# Fitting a minibinder to a strand edge of a replication-associated protein

An exposed β-strand offers backbone hydrogen bonds to almost any extended chain, so a binder must rely on side chains to select one alignment. On this target, a replication-associated protein ORF2/G2P domain-containing protein from Enterobacterales, those side chains meet helices that mix acidic, polar and nonpolar groups.

Target sequence: MKEPYNANPNYPMHRLLLEDINHHLDEMFERYSRLLAFRMDFGWKQGSERSQRNLMDEMEGEIQHLMDVVIGRKMVIGYYWVIEYRQRKGLHVHAMIYLDGQKHRKCYPTSRAIGEEWRSLTDDEGLFHLCSKKKHFVASSGTIVDHRNRQAVDELRYVISYLAKSEQKSRGVIAGMNAIPPRSRRGRPRNE

Starting 64-residue minibinder: MEEEVVVLEEEVTEEEDGSEDTEQLLQLPDGRYVRVDRRLINPDGSGVFHYILTIRPVDPSELQ

Here is the predicted structure of the unmutated complex.
Amino acid sequence: MKEPYNANPNYPMHRLLLEDINHHLDEMFERYSRLLAFRMDFGWKQGSERSQRNLMDEMEGEIQHLMDVVIGRKMVIGYYWVIEYRQRKGLHVHAMIYLDGQKHRKCYPTSRAIGEEWRSLTDDEGLFHLCSKKKHFVASSGTIVDHRNRQAVDELRYVISYLAKSEQKSRGVIAGMNAIPPRSRRGRPRNE
Amino acid sequence: MEEEVVVLEEEVTEEEDGSEDTEQLLQLPDGRYVRVDRRLINPDGSGVFHYILTIRPVDPSELQ
């Protein structure tokens, strides 16, 4: 049975999570015609006090604080993160970051700013990684994707599917994403 | 015919500050149960909203 979305075939997918991350992408394209999308990973330095405590609540709180800051400062227009756990690596976060593709051509300056904020809020115990070195035909290195380019959108679905792999989530899924701003406070969108 | 996820329970809680929690109990096509919580949060009351999604397996003993 093939996945309903273009997904990385090297990993089994968590069905509900795969559906959610693709729904989020669809909502992003409803608001923005072009996205500059890139992957970042976040974690704690090996040997640090945070990595020794290895507490899920701390990782969740810190990554969500980071996202509150970067959204609130309008550094990004969207994000989707997922926490994973591996016995030796401990807790880590895979994230998709979205910039307005009408306004940005390069992801590197924003990725550095986000990473420096991560280091600051973690008292320099944090690590980050921009996943831009891959030479794939997918948009993992800050490629601008227009919503009308079906092939490019499908390639982006392939990239984001990595966050939805079922591995390293045996105790469950914890994920966070930007909220689409409410429509008019006057009414409900679907009851018109 | 594809097997569907079945929503067994759903509760939506809305707060005065605009935050909202949706909690669901789902039965997966393979018979397992999961609890899905989607929280719309407003950190520090700033008006900048985010979603937190939690999906966790349900121990059958919790369904009694």

All structures and outcomes here are model predictions, untested by experiment.

The binder's fourth strand pairs with the target, the backbones of its F49, Y51, L53 and I55 bonding to target A179, M177, A175 and V173, respectively. Each round mutates the baseline, meaning the best design so far, and mutations always refer to the binder.

## Round 1: E3D, F49W, H50K

Binder E3 grazes target R15, F49 pairs with target A179, and H50 hydrogen-bonds to target Q64, D68 and Y79 while touching I71. Together, the mutations push predicted binding downward, and the baseline stands.

K50 forms a salt bridge with target D68 and touches Q64, but loses histidine's hydrogen bonds, a possible cost. W49 keeps the backbone bond, and D3 meets target M1.

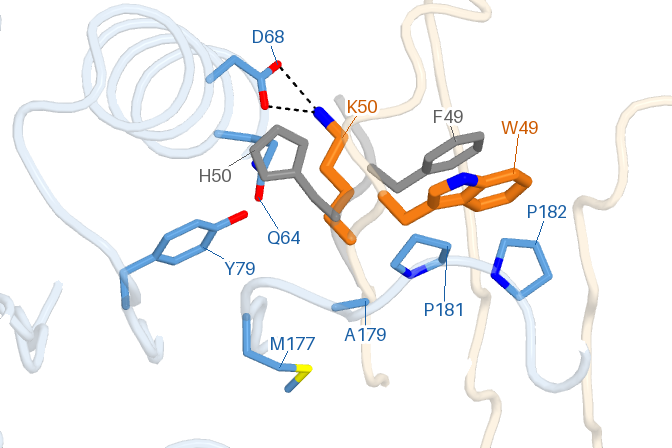
H50K and F49W near target Q64, D68, Y79 and A179, with old side chains gray, new ones orange and target residues blue. In every panel, a dashed line is a polar contact in that particular model; only those that persist from model to model count as bonds in the text.

## Round 2: D44E, H50K, Y51A

Binder loop residue D44 lies near the like-charged target D68, H50 holds its polar network, and Y51 covers target M177 and A179. The combination appears severely detrimental to predicted binding and is dropped.

The variant cannot be placed reliably on the target, so no contacts explain the loss.

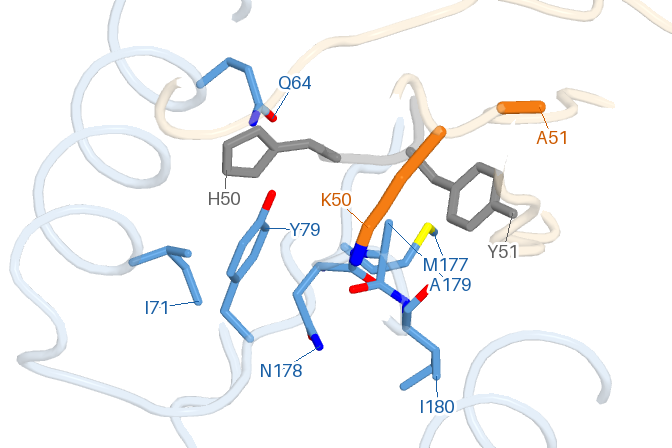
H50K and Y51A laid onto the earlier design's pose, near target Q64, Y79, M177 and A179.

## Round 3: E14R, V48R, Y51A

E14, in the binder's first strand, has no lasting partner. Loop residue V48 brushes target D68 and I71, and Y51 rests on target M177 and A179. The predicted result is an improvement on the baseline, and all three mutations carry forward.

A51 retains both the backbone bond and the contact with target M177, suggesting that the ring is dispensable. R48 only skims target I71 and G72, and R14 remains unengaged. Binder H50 loses its hydrogen bond to target D68, and I52 its contact with target Q64, so the contacts do not explain the gain.

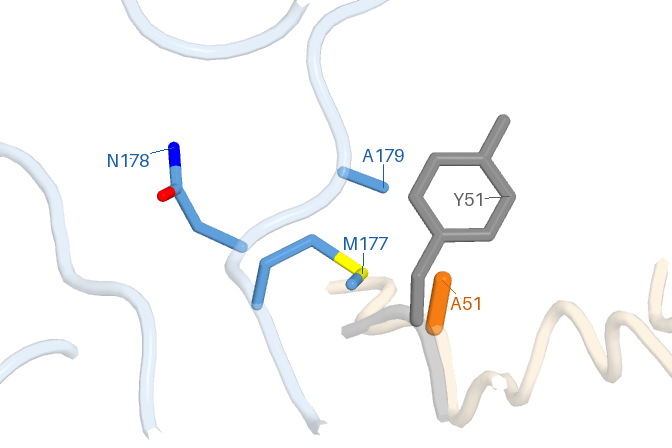
Y51A beside target M177, N178 and A179.

## Round 4: L28I, P29D, I52Y

L28, in the binder's second strand, leans on target L16, P29 grazes target R15, and I52 meets target W81. For this set, the predicted binding verdict is unfavorable, and the baseline stays.

I28 still reaches target L16, whereas D29 has no stable partner. Y52 adds contact with target Q64, and binder H50 regains its bond to target D68. Added contacts evidently need not help, and the cause remains unclear.

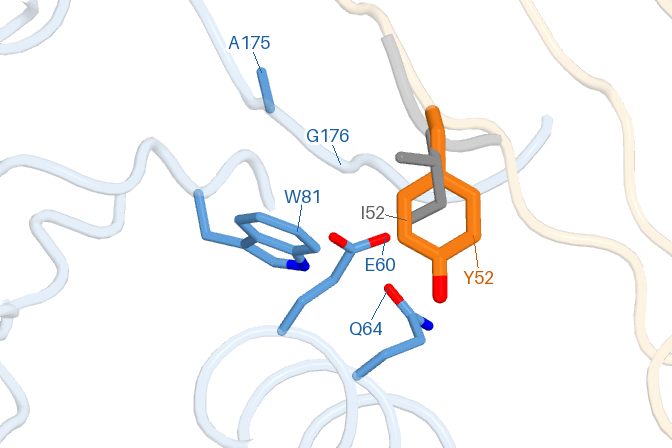
I52Y near target E60, Q64 and W81.

## Round 5: E2S, P43V, H50K

In the binder's loops, E2 is unengaged and P43 now scarcely reaches target D68, while H50 rests against target Q64. The binder bearing these mutations is predicted to outperform the baseline and replaces it.

V43 settles against target D68. K50 forms a salt bridge with that carboxylate and a hydrogen bond with target Q64, which binder I52 touches again. S2 stays free. H50K also features in the losses of rounds 1 and 2, so its value probably depends on context: here it replaces a less engaged histidine and arrives with V43.

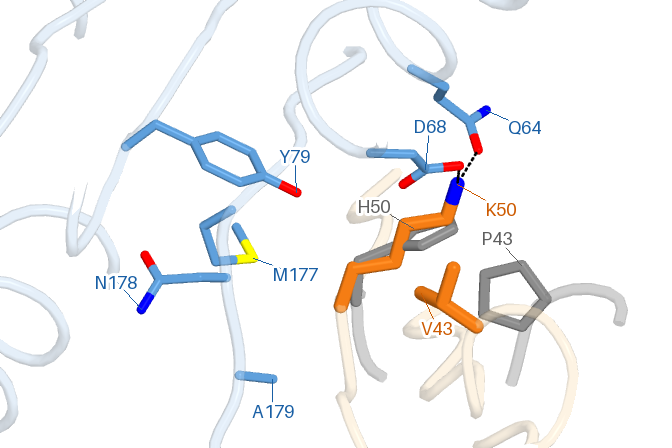
H50K and P43V near target Q64, D68 and Y79.

## Round 6: L28F, R48M, L53G

Binder L28 contacts target L16, R48 lies against target I71, and L53 touches target D20 while pairing with A175. The computed effect on binding is strongly unfavorable, and the set is discarded.

The binder adopts another pose. G53 pairs with target M177 and A179, F28 moves to target V69, G72 and R73, and M48 to the patch around target L16. Losing leucine's bulk may let the strand slip out of register, although the other mutations could contribute.

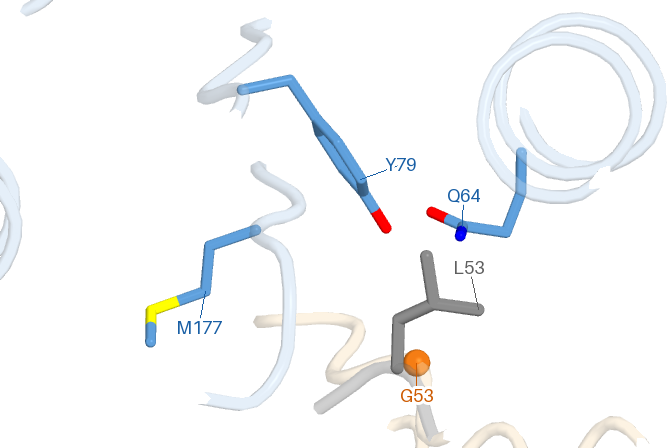
L53G with the old binder laid onto the new pose, near target Q64, Y79 and M177.

## Round 7: L26F, V43Y, I55V

Binder L26 skims target L16, V43 meets target D68, and I55 nestles among target H14, L16 and V173. These mutations push modelled binding sharply downward, and none is kept.

The shorter V55 loses target L16, which F26 now contacts. Y43 hydrogen-bonds to the backbone of target D68, while binder K50 loses its bond to target Q64. Thinner packing at the strand's end and disturbance of the lysine are both plausible costs.

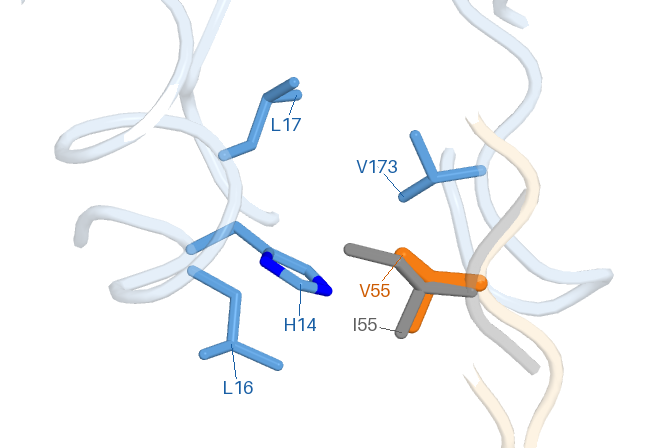
I55V among target H14, L16, L17 and V173.

## Round 8: V5I, L28I, L53Y

Binder V5 brushes target R15 and L16, L28 rests on that same leucine, and L53 lies against target D20. The trio appears highly detrimental to predicted binding, so the baseline holds.

The pose changes again. Y53 hydrogen-bonds to target D20 but pairs with V173 instead of A175, while I5 and I28 move toward target Y11 and P12. The large ring may not fit the original register.

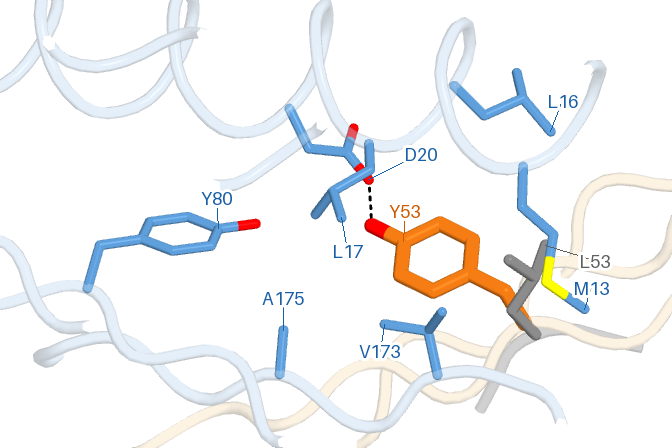
L53Y with the old binder laid onto the new pose, near target M13, L16, D20 and V173.

## Round 9: T13V, L40F, K50G

Binder T13 has no regular partner, third-strand L40 grazes target A179, and K50 links target Q64 and D68. The prediction is a regression from the baseline, which is retained.

G50 forfeits the salt bridge and hydrogen bond, and binder A51 loses its packing against target M177. New contacts from F40 to target A179 and binder I41 to target Q64 apparently fail to compensate. Glycine may also loosen the strand.

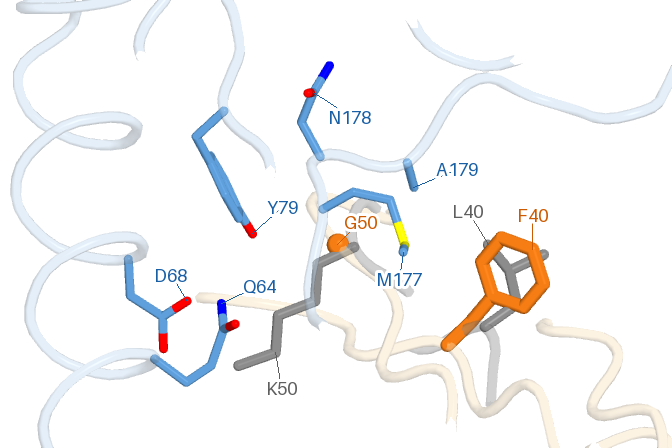
K50G and L40F near target Q64, D68 and A179.

## Round 10: F49I, K50A, L53F

Along the binder's pairing strand, F49 bonds to target A179, K50 engages target Q64 and D68, and L53 touches target D20. Here the modelled binding verdict is strongly unfavorable, and nothing carries forward.

I49 and F53 preserve their backbone bonds, and F53 still meets target D20. The clearest loss is at A50, which cannot supply lysine's polar interactions. Since the set with glycine there costs less, the other mutations may add to the damage.

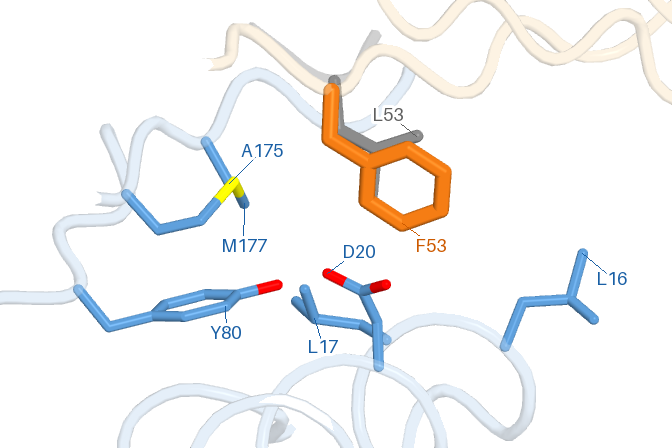
L53F near target L17, D20, Y80 and A175.

## Round 11: V43S, F49Y, R56L

Binder V43 leans on target D68, F49 pairs with target A179, and R56 just reaches target G172. The expected effect on binding is unfavorable, leaving the baseline unchanged.

S43 lets go of target D68, and binder K50 loses its hydrogen bond to target Q64. Y49 adds contact with target A179, while L56 stays peripheral. Valine may help to position the lysine.

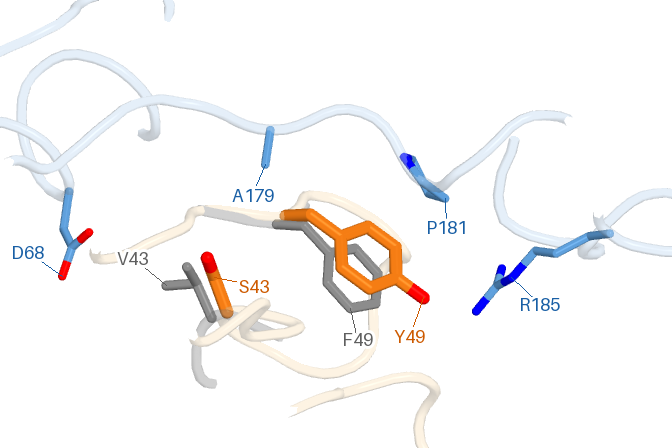
F49Y and V43S near target D68, A179 and P181.

## Round 12: R38S, L40F, A51Y

In the binder's third strand, R38 forms a salt bridge with target D20 and L40 skims target A179; next door, A51 touches target M177. Overall, the mutations push predicted binding downward and are set aside.

F40 spreads over target A179, P181 and P182, and Y51 recovers target A179, but S38 makes no lasting contact. The lost charge pair may outweigh the added packing, or the restored tyrosine may itself be a burden.

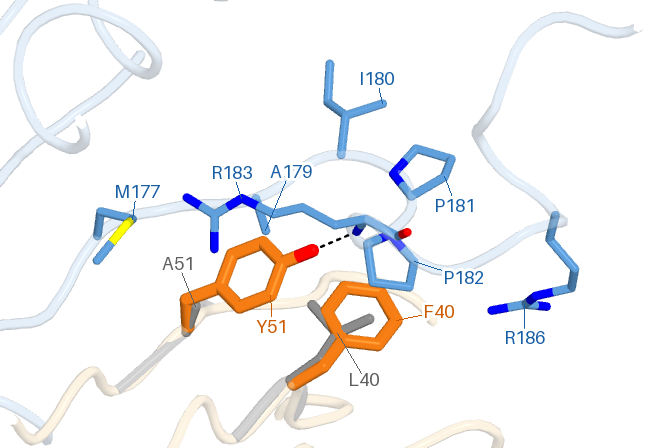
A51Y and L40F near target M177, A179, P181 and P182.

## Round 13: V5N, F49Y, L53A

Binder V5 lies loosely by target R15 and L16, F49 bonds to target A179, and L53 contacts target D20. This combination appears detrimental to computed binding and is not adopted.

Y49 and A53 keep their backbone bonds, and N5 remains marginal. However, A53 falls short of target D20, and binder V43 and I55 lose packing against target D68 and V173, respectively. Leucine plausibly helps to seat the strand.

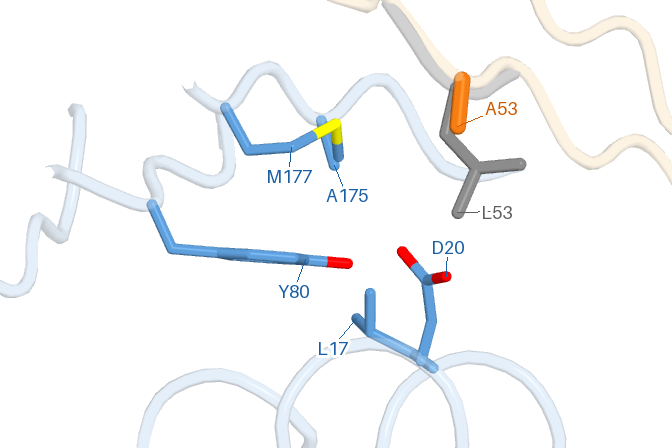
L53A near target L17, D20 and A175.

## Round 14: E3H, F49K, K50R

Binder E3 has a backbone hydrogen bond with target R15, F49 pairs with target A179, and K50 bridges target Q64 and D68. The variant is a predicted step back from the baseline, which remains.

R50 keeps the salt bridge but lacks the hydrogen bond to target Q64, hinting that charge alone is insufficient. K49 stays paired, but H3 loses the bond to target R15 and binder A51 its packing against target M177, so the cause is uncertain.

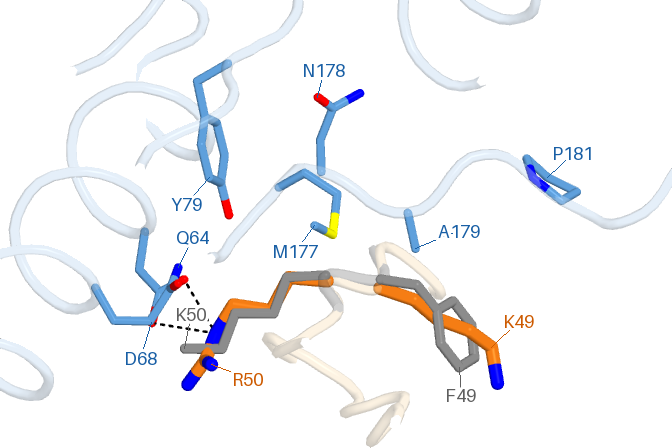
K50R and F49K near target Q64, D68 and A179.

## Round 15: R38Q, V43T, F49Q

Binder R38 and V43 engage target D20 and D68, respectively, and F49 pairs with target A179. The predicted verdict on binding is strongly unfavorable, and the mutations are dropped.

Q49 holds the backbone bond, but Q38 and T43 both disengage, and binder K50 loses its hydrogen bond to target Q64. Loosening the hold on both aspartates at once may explain the size of the loss.

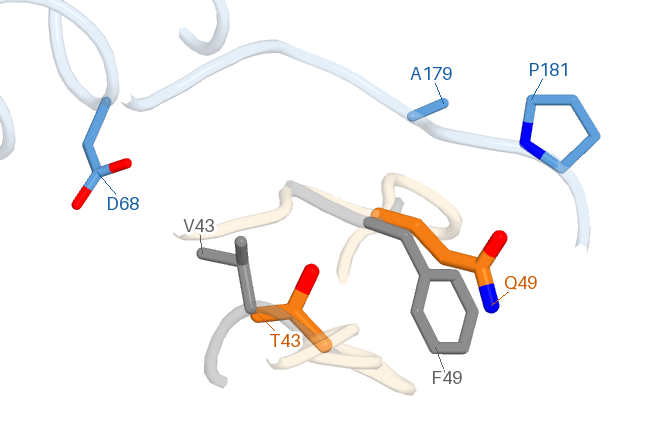
F49Q and V43T near target D68, A179 and P181.

## What this target wants from a binder

The best design comes from round 5. It carries E2S, E14R, P43V, V48R, H50K and Y51A, has a confidently modelled interface, and is predicted to bind better than the start.

Final sequence: MSEEVVVLEEEVTREEDGSEDTEQLLQLPDGRYVRVDRRLINVDGSGRFKAILTIRPVDPSELQ

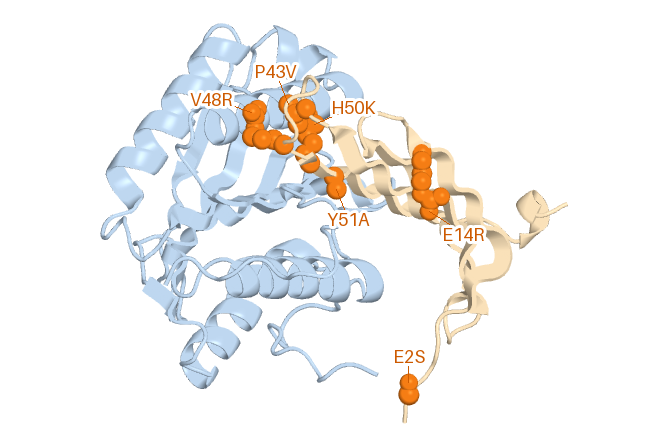
The final complex, with the target pale blue, the binder pale orange and side chains that differ from the start as orange spheres.

The predictions favor a strand paired through binder positions 49, 51, 53 and 55, with positive partners for the flanking acids: R38 for target D20, and K50 for target D68 and Q64, apparently supported by a compact, nonpolar V43. Alanine suffices at 51, while medium-sized aliphatic side chains suit the other packing positions: I52 against target W81, L53 against target D20, and I55 and L28 against target L16. Position 49 binds mainly through its backbone, although no set replacing its phenylalanine improves the design.

The predictions disfavor sets that remove either salt bridge, shrink L53 or make it aromatic, shorten I55, or put a polar or bulky residue at 43. Because mutations always arrive together, each of these preferences is an inference.